Substitutions in a nanobody directed at a DUF2493 protein

The target is a DUF2493 domain-containing protein from a Nitrospiraceae bacterium.

Target sequence: MMWYLVSGSRDFPDESLVRETIRRVVQSTDTLLHGGARGVDTWCAEEAKQCGATVLHRPARWETYGRSAGMQRNTDMLKEVVEQADPYHVFLFWDGQSRGTAHMLLMVRKRKLPHTLILPE

The binder is a nanobody (VHH), numbered sequentially along its chain rather than by an antibody scheme.

Starting sequence: EVQLQESGGGLVQAGGSLRLSCAASGRTSRIFTVGWFRQAPGKEREFVAEILLFVGSTYYADSVKGRFTISRDNAKNTVYLQMNSLKPEDTAVYYCAAKLFRSISKLYWGQGTQVTVSS

The two are predicted to dock like this:
Amino acid sequence: MMWYLVSGSRDFPDESLVRETIRRVVQSTDTLLHGGARGVDTWCAEEAKQCGATVLHRPARWETYGRSAGMQRNTDMLKEVVEQADPYHVFLFWDGQSRGTAHMLLMVRKRKLPHTLILPE
Amino acid sequence: EVQLQESGGGLVQAGGSLRLSCAASGRTSRIFTVGWFRQAPGKEREFVAEILLFVGSTYYADSVKGRFTISRDNAKNTVYLQMNSLKPEDTAVYYCAAKLFRSISKLYWGQGTQVTVSS
């Protein structure tokens, strides 16, 4: 039904905010796509699973892309939801510092994709 | 459904302040976020600020950080945009928009309120 792409800071400080957001939004007929990082990605995946939603994991290919693997994964995930999902939404849980989440934010804003940015407190 | 009604727009001199209100009615318990957007003549509508109603988390466009404050009064189902240190570049029609739980990809828009900042 709905696809959610989640991205967030590994050290995002408010786990309960992330989990409650996903619990309130995600339904069992939905799909959640994440990069498998610790923190936000893991919390979102766990909550989506408990909602009964389909959870898809897209890990970075560090052996292939090295230092740019995180950026390549983000680009690939955006391409996947844009091409395969209707409708979709991007959640960004950002501590204001992490570069990976900032990169995703720049890409979604440049393409004017549907998204919600969530900062801690 | 959810309905949004903006108020508080008007004419103000540069350096001045103005407070916009966005009153929500209808099924307001379904509101996930309320945001403010603005559109100057001949330009695309741009994001200004957003608040998550259930926790109070906020974020702002870089162009308004430190000058604008978004806040909520859940008892009145109203979201405010306090605009300080206004500049002529802030002149635009300001719109509030809501995202609802379970329908998050659709925005519910108000009618807009004109803000004009004279030099």
């Amino acid at each position: 039904m709905m696809w959610y792409l989640v991205s967030g800071s590994r050290d995002f400080p408010d786990e309960s905010l992330v989990r409650e957001t996903i619990r309130r939004v995600v339904q069992s007929t939905d799909t959640l796509l994440h990069g498998g990082a610790r923190g936000v990605d893991t919390w979102c995946a766990e909550e989506a699973k408990q909602c009964g939603a389909t959870v898809l994991h897209r890990p970075a290919r560090w052996e292939t892309y090295g230092r740019s693997a995180g950026m390549q994964r983000n680009t690939d995930m955006l391409k996947e939801v844009v091409e395969q999902a209707d409708p979709y939404h991007v959640f960004l849980f950002w501590d204001g510092q992490s570069r990976g989440t900032a990169h995703m934010l720049l890409m979604v804003r440049k393409r004017k994709l549907p998204h919600t940015l969530i900062l801690p407190e | 459904e959810v309905q949004l009604q903006e108020s508080g727009g008007g004419l103000v001199q540069a350096g001045g302040s103005l407070r916009l209100s966005c009153a929500a009615s209808g099924r307001t318990s379904r509101i996930f976020t309320v945001g403010w957007f603005r559109q100057a003549p001949g330009k695309e509508r741009e994001f200004v600020a957003e608040i998550l109603l259930f926790v109070g988390s906020t974020y702002y466009a870089d162009s308004v950080k430190g000058r604008f404050t978004i806040s909520r009064d859940n008892a009145k189902n109203t979201v405010y945009l306090q605009m300080n240190s206004l500049k002529p570049e802030d002149t635009a029609v300001y719109y509030c928009a809501a995202k609802l739980f379970r329908s998050i990809s659709k925005l519910y828009w108000g009618q807009g309120t004109q803000v004009t900042v004279s030099s």

The site on the target spans a helical face bearing Leu17, Glu20, Thr21, Arg24 and Val25, neighboring strands bearing Met2, Tyr4, His89, Phe91 and His115 to Ile118, and the adjoining loops. The binder meets it mainly through its complementarity-determining regions (CDRs). Phe32 of CDR1 rests on target Thr21 and Phe91, CDR2 reaches the helix and the C-terminal segment, and CDR3 extends across helix and strands. All structures and outcomes here come from a structural model, so they are plausible predictions that have not been verified by measurement.

Each round alters the running best, initially the starting design, and is compared with it.

1. Introduced into CDR3, p.Ser105Arg compromises the predicted affinity. The original serine lies against target Met2, whereas the arginine variant cannot be placed on the target with confidence. A long, charged side chain may be hard to accommodate here, but without a reliable complex this remains conjecture. Ser105 stays for the next round.

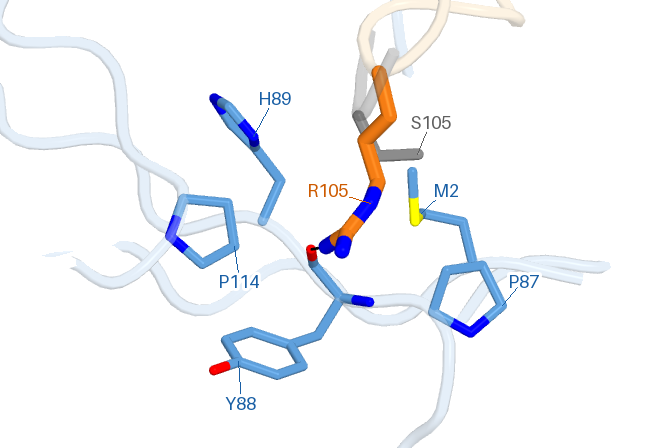
The p.Ser105Arg substitution near target Met2, Tyr88 and His89, with the old side chain in gray, the new one in orange and target residues in blue. Dashes in these pictures mark polar contacts in a single prediction; a bond that most other predictions lack is treated as absent in the text.

2. Put simply, p.Phe32Gln/p.Arg102Tyr is expected to make the binder stick less tightly. In the running best, Phe32 packs against target Thr21 and Phe91, while Arg102 of CDR3 hydrogen-bonds to the backbone of target Arg24 and Val26 and lies along Gln27. The variant has no dependable docked structure. It gives up both an aromatic packing surface and a flexible hydrogen-bond donor, and either loss could be responsible. Neither substitution is kept.

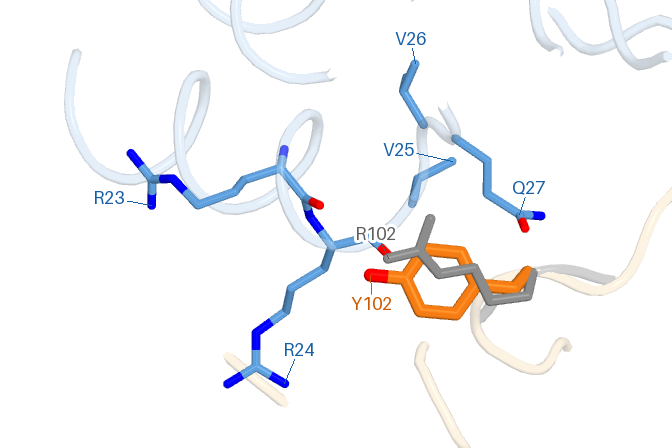
The p.Arg102Tyr substitution, overlaid on the earlier pose, near target Arg24, Val26 and Gln27.

3. The p.Phe32Asn/p.Arg102Val variant is predicted to be a worse binder than the running best. Again the way it sits on the target is uncertain. Asparagine offers little nonpolar surface to target Phe91, and the valine side chain cannot donate hydrogen bonds to the target backbone as arginine does. Because the positions change together, their effects cannot be separated, and the starting design stands.

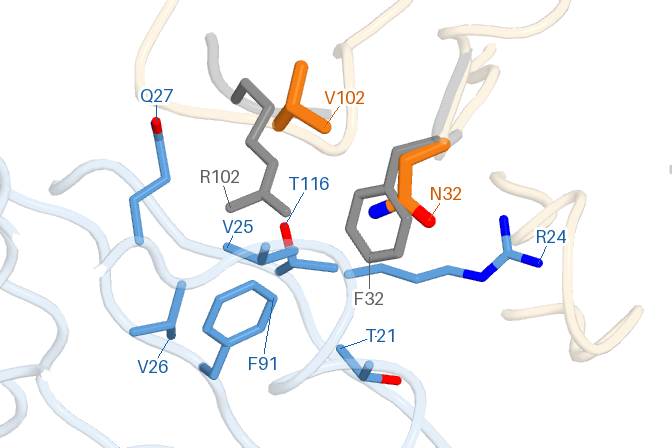
The p.Phe32Asn/p.Arg102Val pair, overlaid on the earlier pose, with target Thr21, Arg24, Gln27 and Phe91.

4. Calculations indicate that p.Ile104Arg disfavors complex formation. Ile104 of CDR3 nestles among target Tyr4, Val25, His89 and Phe91, a largely aromatic and aliphatic patch. No trustworthy arrangement emerges for the arginine variant. Burying a charge requires stripping away its water, a cost that this patch probably cannot repay. The substitution is discarded.

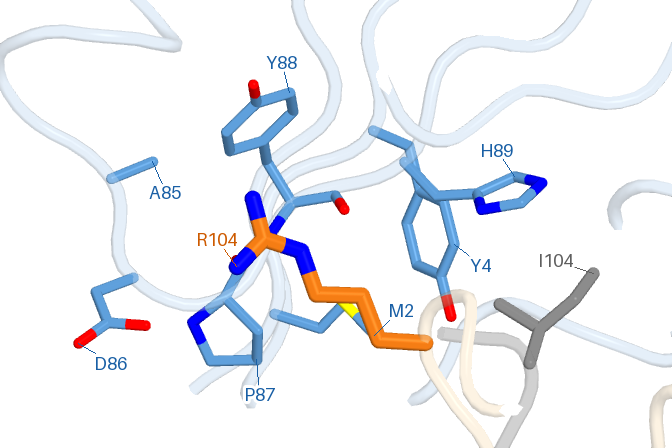
The p.Ile104Arg substitution, overlaid on the earlier pose, near target Met2, Tyr4 and His89.

5. Consider p.Ser105Asn. Relative to the running best, the predicted affinity is raised. Where serine rests on target Met2, asparagine forms hydrogen bonds with the backbone of target Tyr88 and with His89. Its short amide can both donate and accept, which appears to suit these polar groups and to outweigh the accompanying loss of packing between binder Ile104 and target Tyr4. This variant becomes the running best.

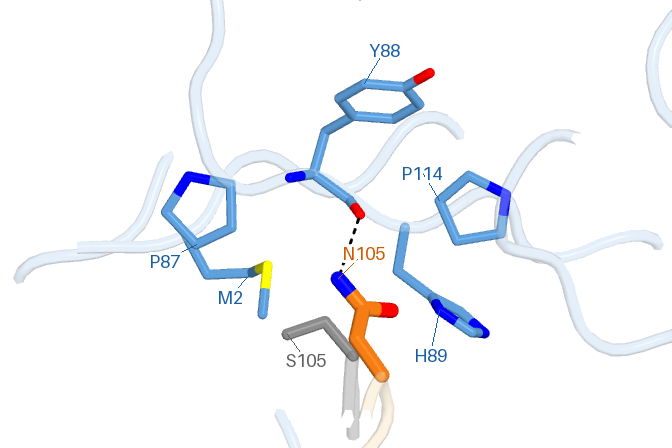
The p.Ser105Asn substitution with target Met2, Tyr88, His89 and Pro114.

6. When introduced into CDR2, p.Gly56Ser improves modelled binding. Glycine only grazes Glu121, the last residue of the target, whereas serine packs against it. The small side chain may fill a gap at the edge of the interface, and replacing glycine may also make the loop less flexible. Ser56 is carried forward alongside Asn105.

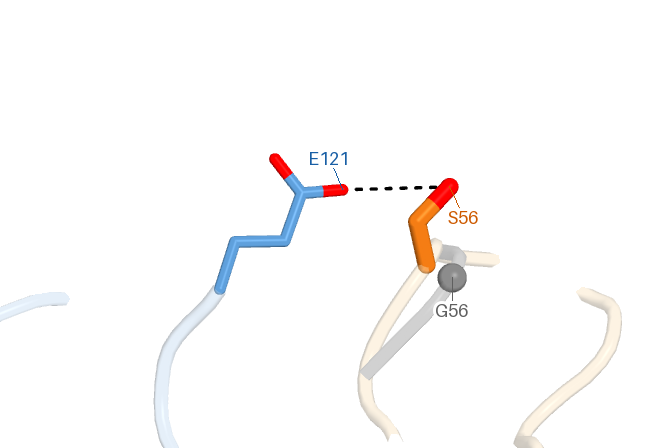
The p.Gly56Ser substitution beside target Glu121.

7. Introduced together into CDR2, p.Leu53Trp/p.Val55Ala gives an improved computed affinity. Neither leucine nor tryptophan at position 53 makes a persistent contact with the target, and shortening Val55 to alanine reduces its packing on target Leu17 to a glancing touch. The contacts therefore do not explain the gain. An effect on loop shape is possible, but neither substitution can be credited alone. Both enter the running best.

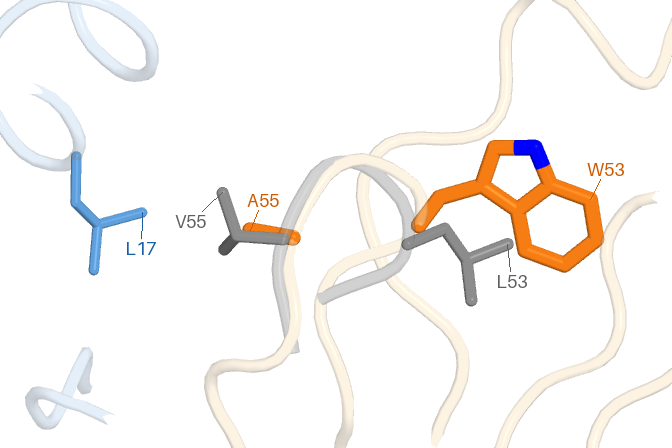
The p.Leu53Trp/p.Val55Ala pair with target Leu17.

8. In plain terms, p.Lys99Arg is predicted to loosen the binder's hold on the target. Lys99 of CDR3 hydrogen-bonds to the backbone of target His115 and to Thr116. Arginine loses these bonds and merely brushes target His89, His115 and Thr116. Since the charge is unchanged, geometry is the likely cause: the compact ammonium tip of lysine seems to fit where a broad, flat guanidinium group does not. Lys99 is retained.

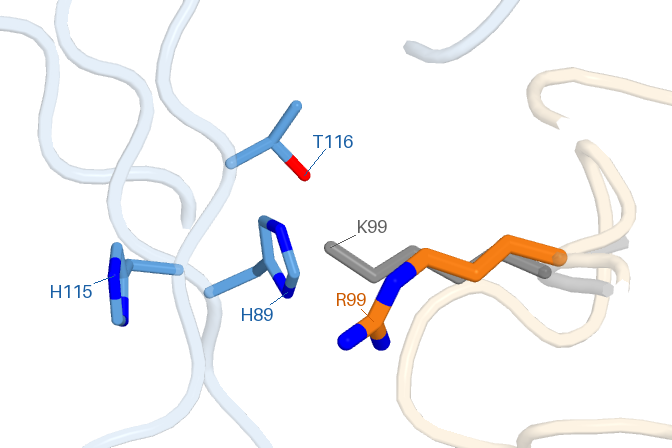
The p.Lys99Arg substitution with target His89, His115 and Thr116.

9. The p.Asn105Gly variant is modelled as a far worse binder than the running best. Asn105 hydrogen-bonds to the target's Tyr88 backbone and His89, and in this design also packs against Pro114. Glycine keeps none of these interactions and has only a faint contact with target Met2. The size of the drop suggests that the amide is an important anchor, although added loop flexibility may contribute. Asn105 remains.

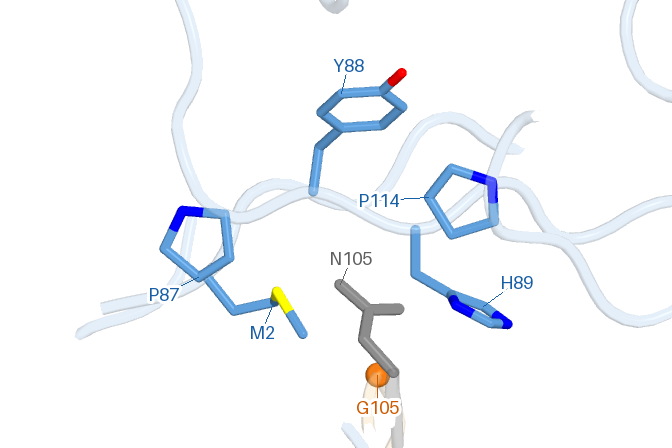
The p.Asn105Gly substitution with target Met2, Tyr88, His89 and Pro114.

10. By calculation, p.Arg102Asn is roughly neutral toward complex formation. At this stage Arg102 both hydrogen-bonds to target Gln27 and packs against it. Asparagine preserves the hydrogen bond but not the packing. Length and positive charge thus seem dispensable in this setting, at least when a polar partner for Gln27 remains. With no clear gain, the running best keeps Arg102.

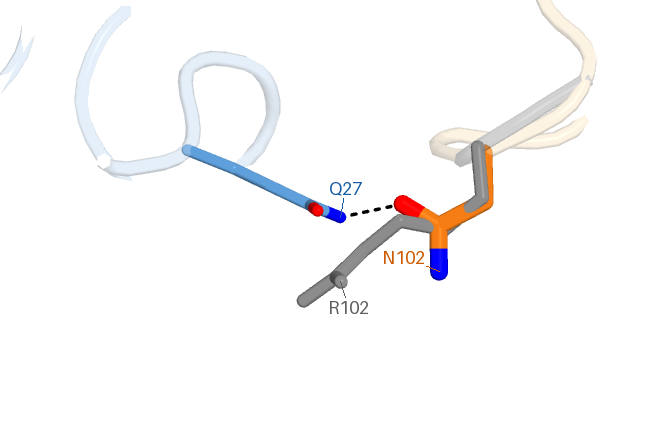
The p.Arg102Asn substitution beside target Gln27.

11. Consider p.Phe32Tyr/p.Leu52Thr, for which the predicted affinity is greatly lowered. Phe32 lies against target Thr21, Val25, Phe91 and Thr116, and tyrosine keeps this packing except at Val25. In CDR2, Leu52 packs on target Ile118, which the shorter threonine scarcely reaches. Binder Phe54 gains contact with target Leu17, evidently without making up the difference. Both substitutions add a hydroxyl to a nonpolar contact, and the penalty could arise from either or both. The pair is rejected.

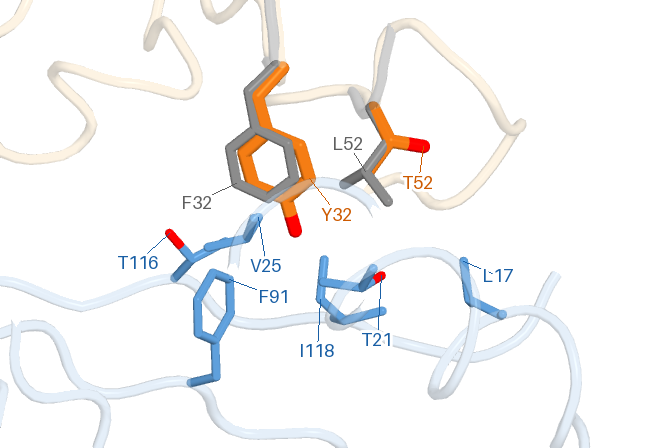
The p.Phe32Tyr/p.Leu52Thr pair with target Thr21, Val25, Phe91, Thr116 and Ile118.

12. When introduced into the binder, p.Ser56Arg/p.Ile104His impairs predicted binding. Arg56 still packs on target Glu121 and adds a hydrogen bond to it through its own backbone. His104 keeps isoleucine's contacts with target Val25 and His89, and both packs on and hydrogen-bonds to Tyr4, but it loses Phe91. Elsewhere, binder Tyr59 gains packing on target Arg109, and binder Arg102 gains hydrogen bonds to target Tyr4 and the Val25 backbone. These additions bring no net benefit, perhaps because a polar ring replaces nonpolar packing on Phe91, though Arg56 may also be responsible. The running best is unchanged.

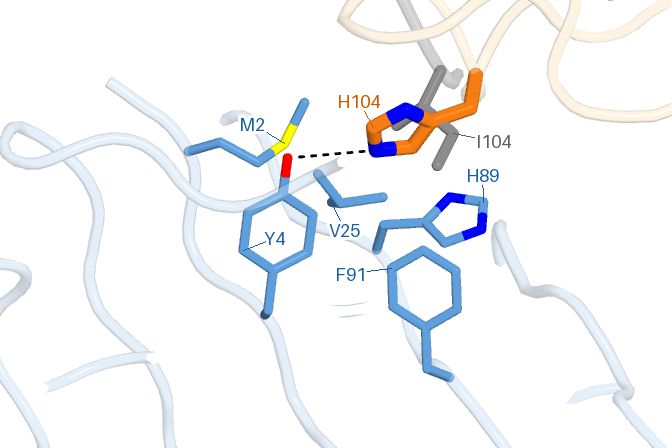
The p.Ile104His substitution with target Tyr4, Val25, His89 and Phe91.

13. Introduced alone, p.Ile104Leu improves the computed affinity. Isoleucine packs against target Val25, His89 and Phe91, while leucine stays on His89 and Phe91 but leaves Val25. The contacts alone do not account for the improvement. Leucine is similarly hydrophobic but branches farther from the backbone, which may let it sit more comfortably against the rings. Leu104 joins the running best.

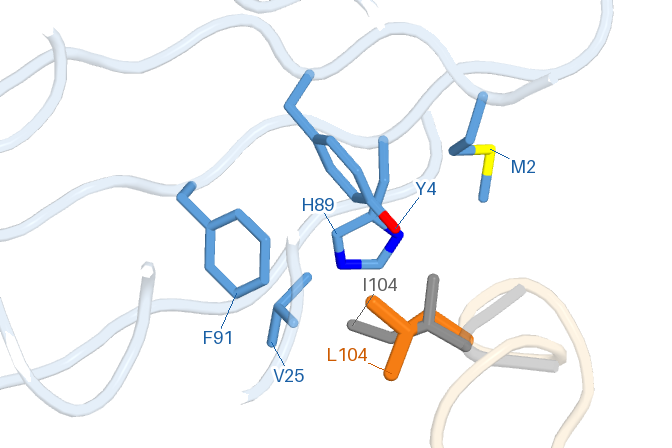
The p.Ile104Leu substitution with target Val25, His89 and Phe91.

14. Put simply, p.Asn105Leu is expected to make the binder stick far less tightly. Leucine is close to asparagine in size and packs against target Met2, Pro87 and Pro114, but its side chain cannot hydrogen-bond to the Tyr88 backbone or to His89. Filling the space is apparently no substitute for satisfying these polar groups. The running best keeps Asn105.

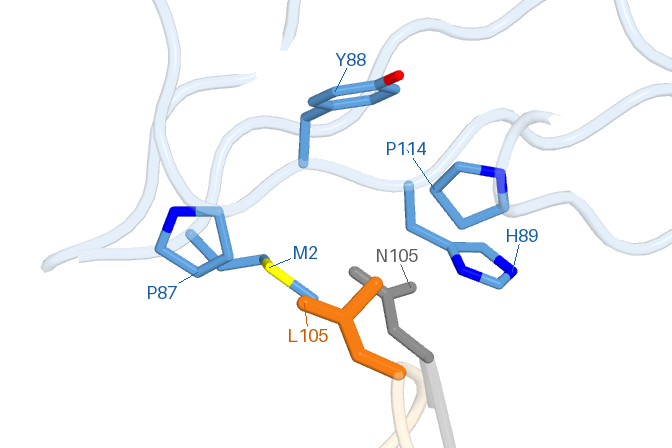
The p.Asn105Leu substitution with target Met2, Pro87, Tyr88, His89 and Pro114.

15. The p.Asn105Lys variant is predicted to bind far worse than the running best. The asparagine that links the binder to target Tyr88, His89 and Pro114 is gone, and the model finds no convincing placement for the variant. Lysine can donate hydrogen bonds, but like arginine in round 1 it is long and positively charged. Together with the serine, glycine and leucine results, this suggests that the position needs both a particular reach and neutral polar chemistry. Lysine is not adopted.

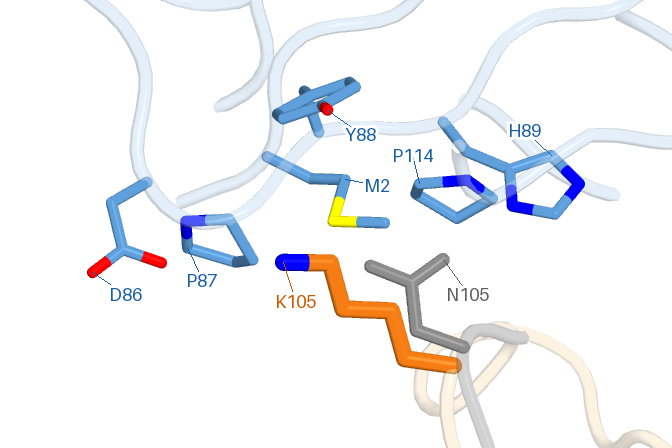
The p.Asn105Lys substitution with target Met2, Tyr88, His89 and Pro114.

16. Calculations indicate that p.Leu104Phe has little effect on complex formation. Phenylalanine retains leucine's packing on target His89 and Phe91 and extends to Tyr4 and Val25. The patch evidently has room for an aromatic ring, but the wider contact brings no clear advantage, so Leu104 stays.

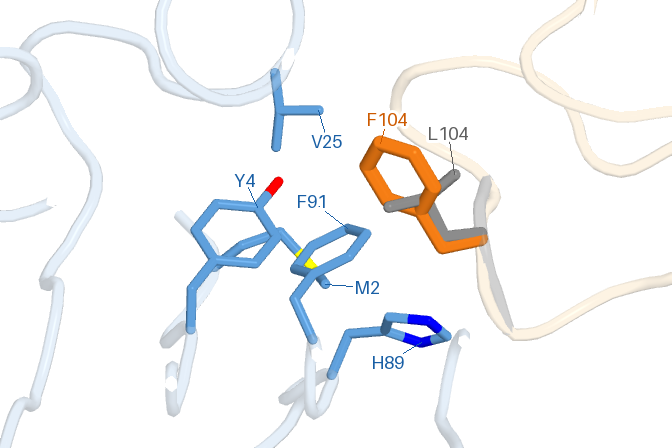
The p.Leu104Phe substitution with target Tyr4, Val25, His89 and Phe91.

The best design overall is the one from round 13, carrying p.Leu53Trp/p.Val55Ala/p.Gly56Ser/p.Ile104Leu/p.Ser105Asn. It is predicted to bind far better than the starting design, and its interface is modelled with confidence.

Final sequence: EVQLQESGGGLVQAGGSLRLSCAASGRTSRIFTVGWFRQAPGKEREFVAEILWFASSTYYADSVKGRFTISRDNAKNTVYLQMNSLKPEDTAVYYCAAKLFRSLNKLYWGQGTQVTVSS

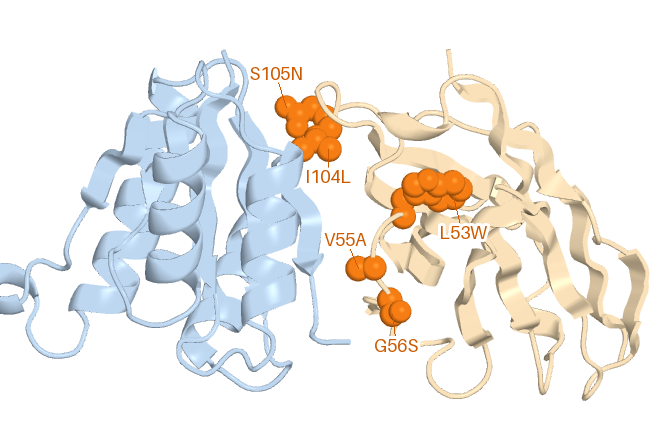
The final complex, with the target in pale blue, the binder in pale orange and the side chains that differ from the start as orange spheres.

For this target, the predictions favor nonpolar packing combined with precisely placed hydrogen bonds. The clearest preferences lie in CDR3: asparagine at binder position 105 for the target's Tyr88 backbone and His89, lysine at 99 for the His115 backbone and Thr116, and a hydrophobic residue at 104, leucine or phenylalanine, against His89 and Phe91. Position 102 accepts arginine or asparagine as a partner for target Gln27, and in the final model its arginine also forms a salt bridge with target Asp30.

In the other loops, the predictions favor serine over glycine at binder position 56, beside target Glu121, and Trp53 with Ala55 as a pair. They also support keeping binder Phe32 on target Phe91 and its neighbors, and Leu52 on target Ile118, although these positions are only tested in combination. Binder Phe54 and Phe101 cover the target helix, and Ser57 and Tyr59 hold the C-terminal segment, but none of them is varied. The choices to avoid, on these predictions, are arginine at 99 or 104, glycine, leucine or a long cation at 105, and, more tentatively, polar replacements at 32, 52 or 104, even when new contacts appear elsewhere.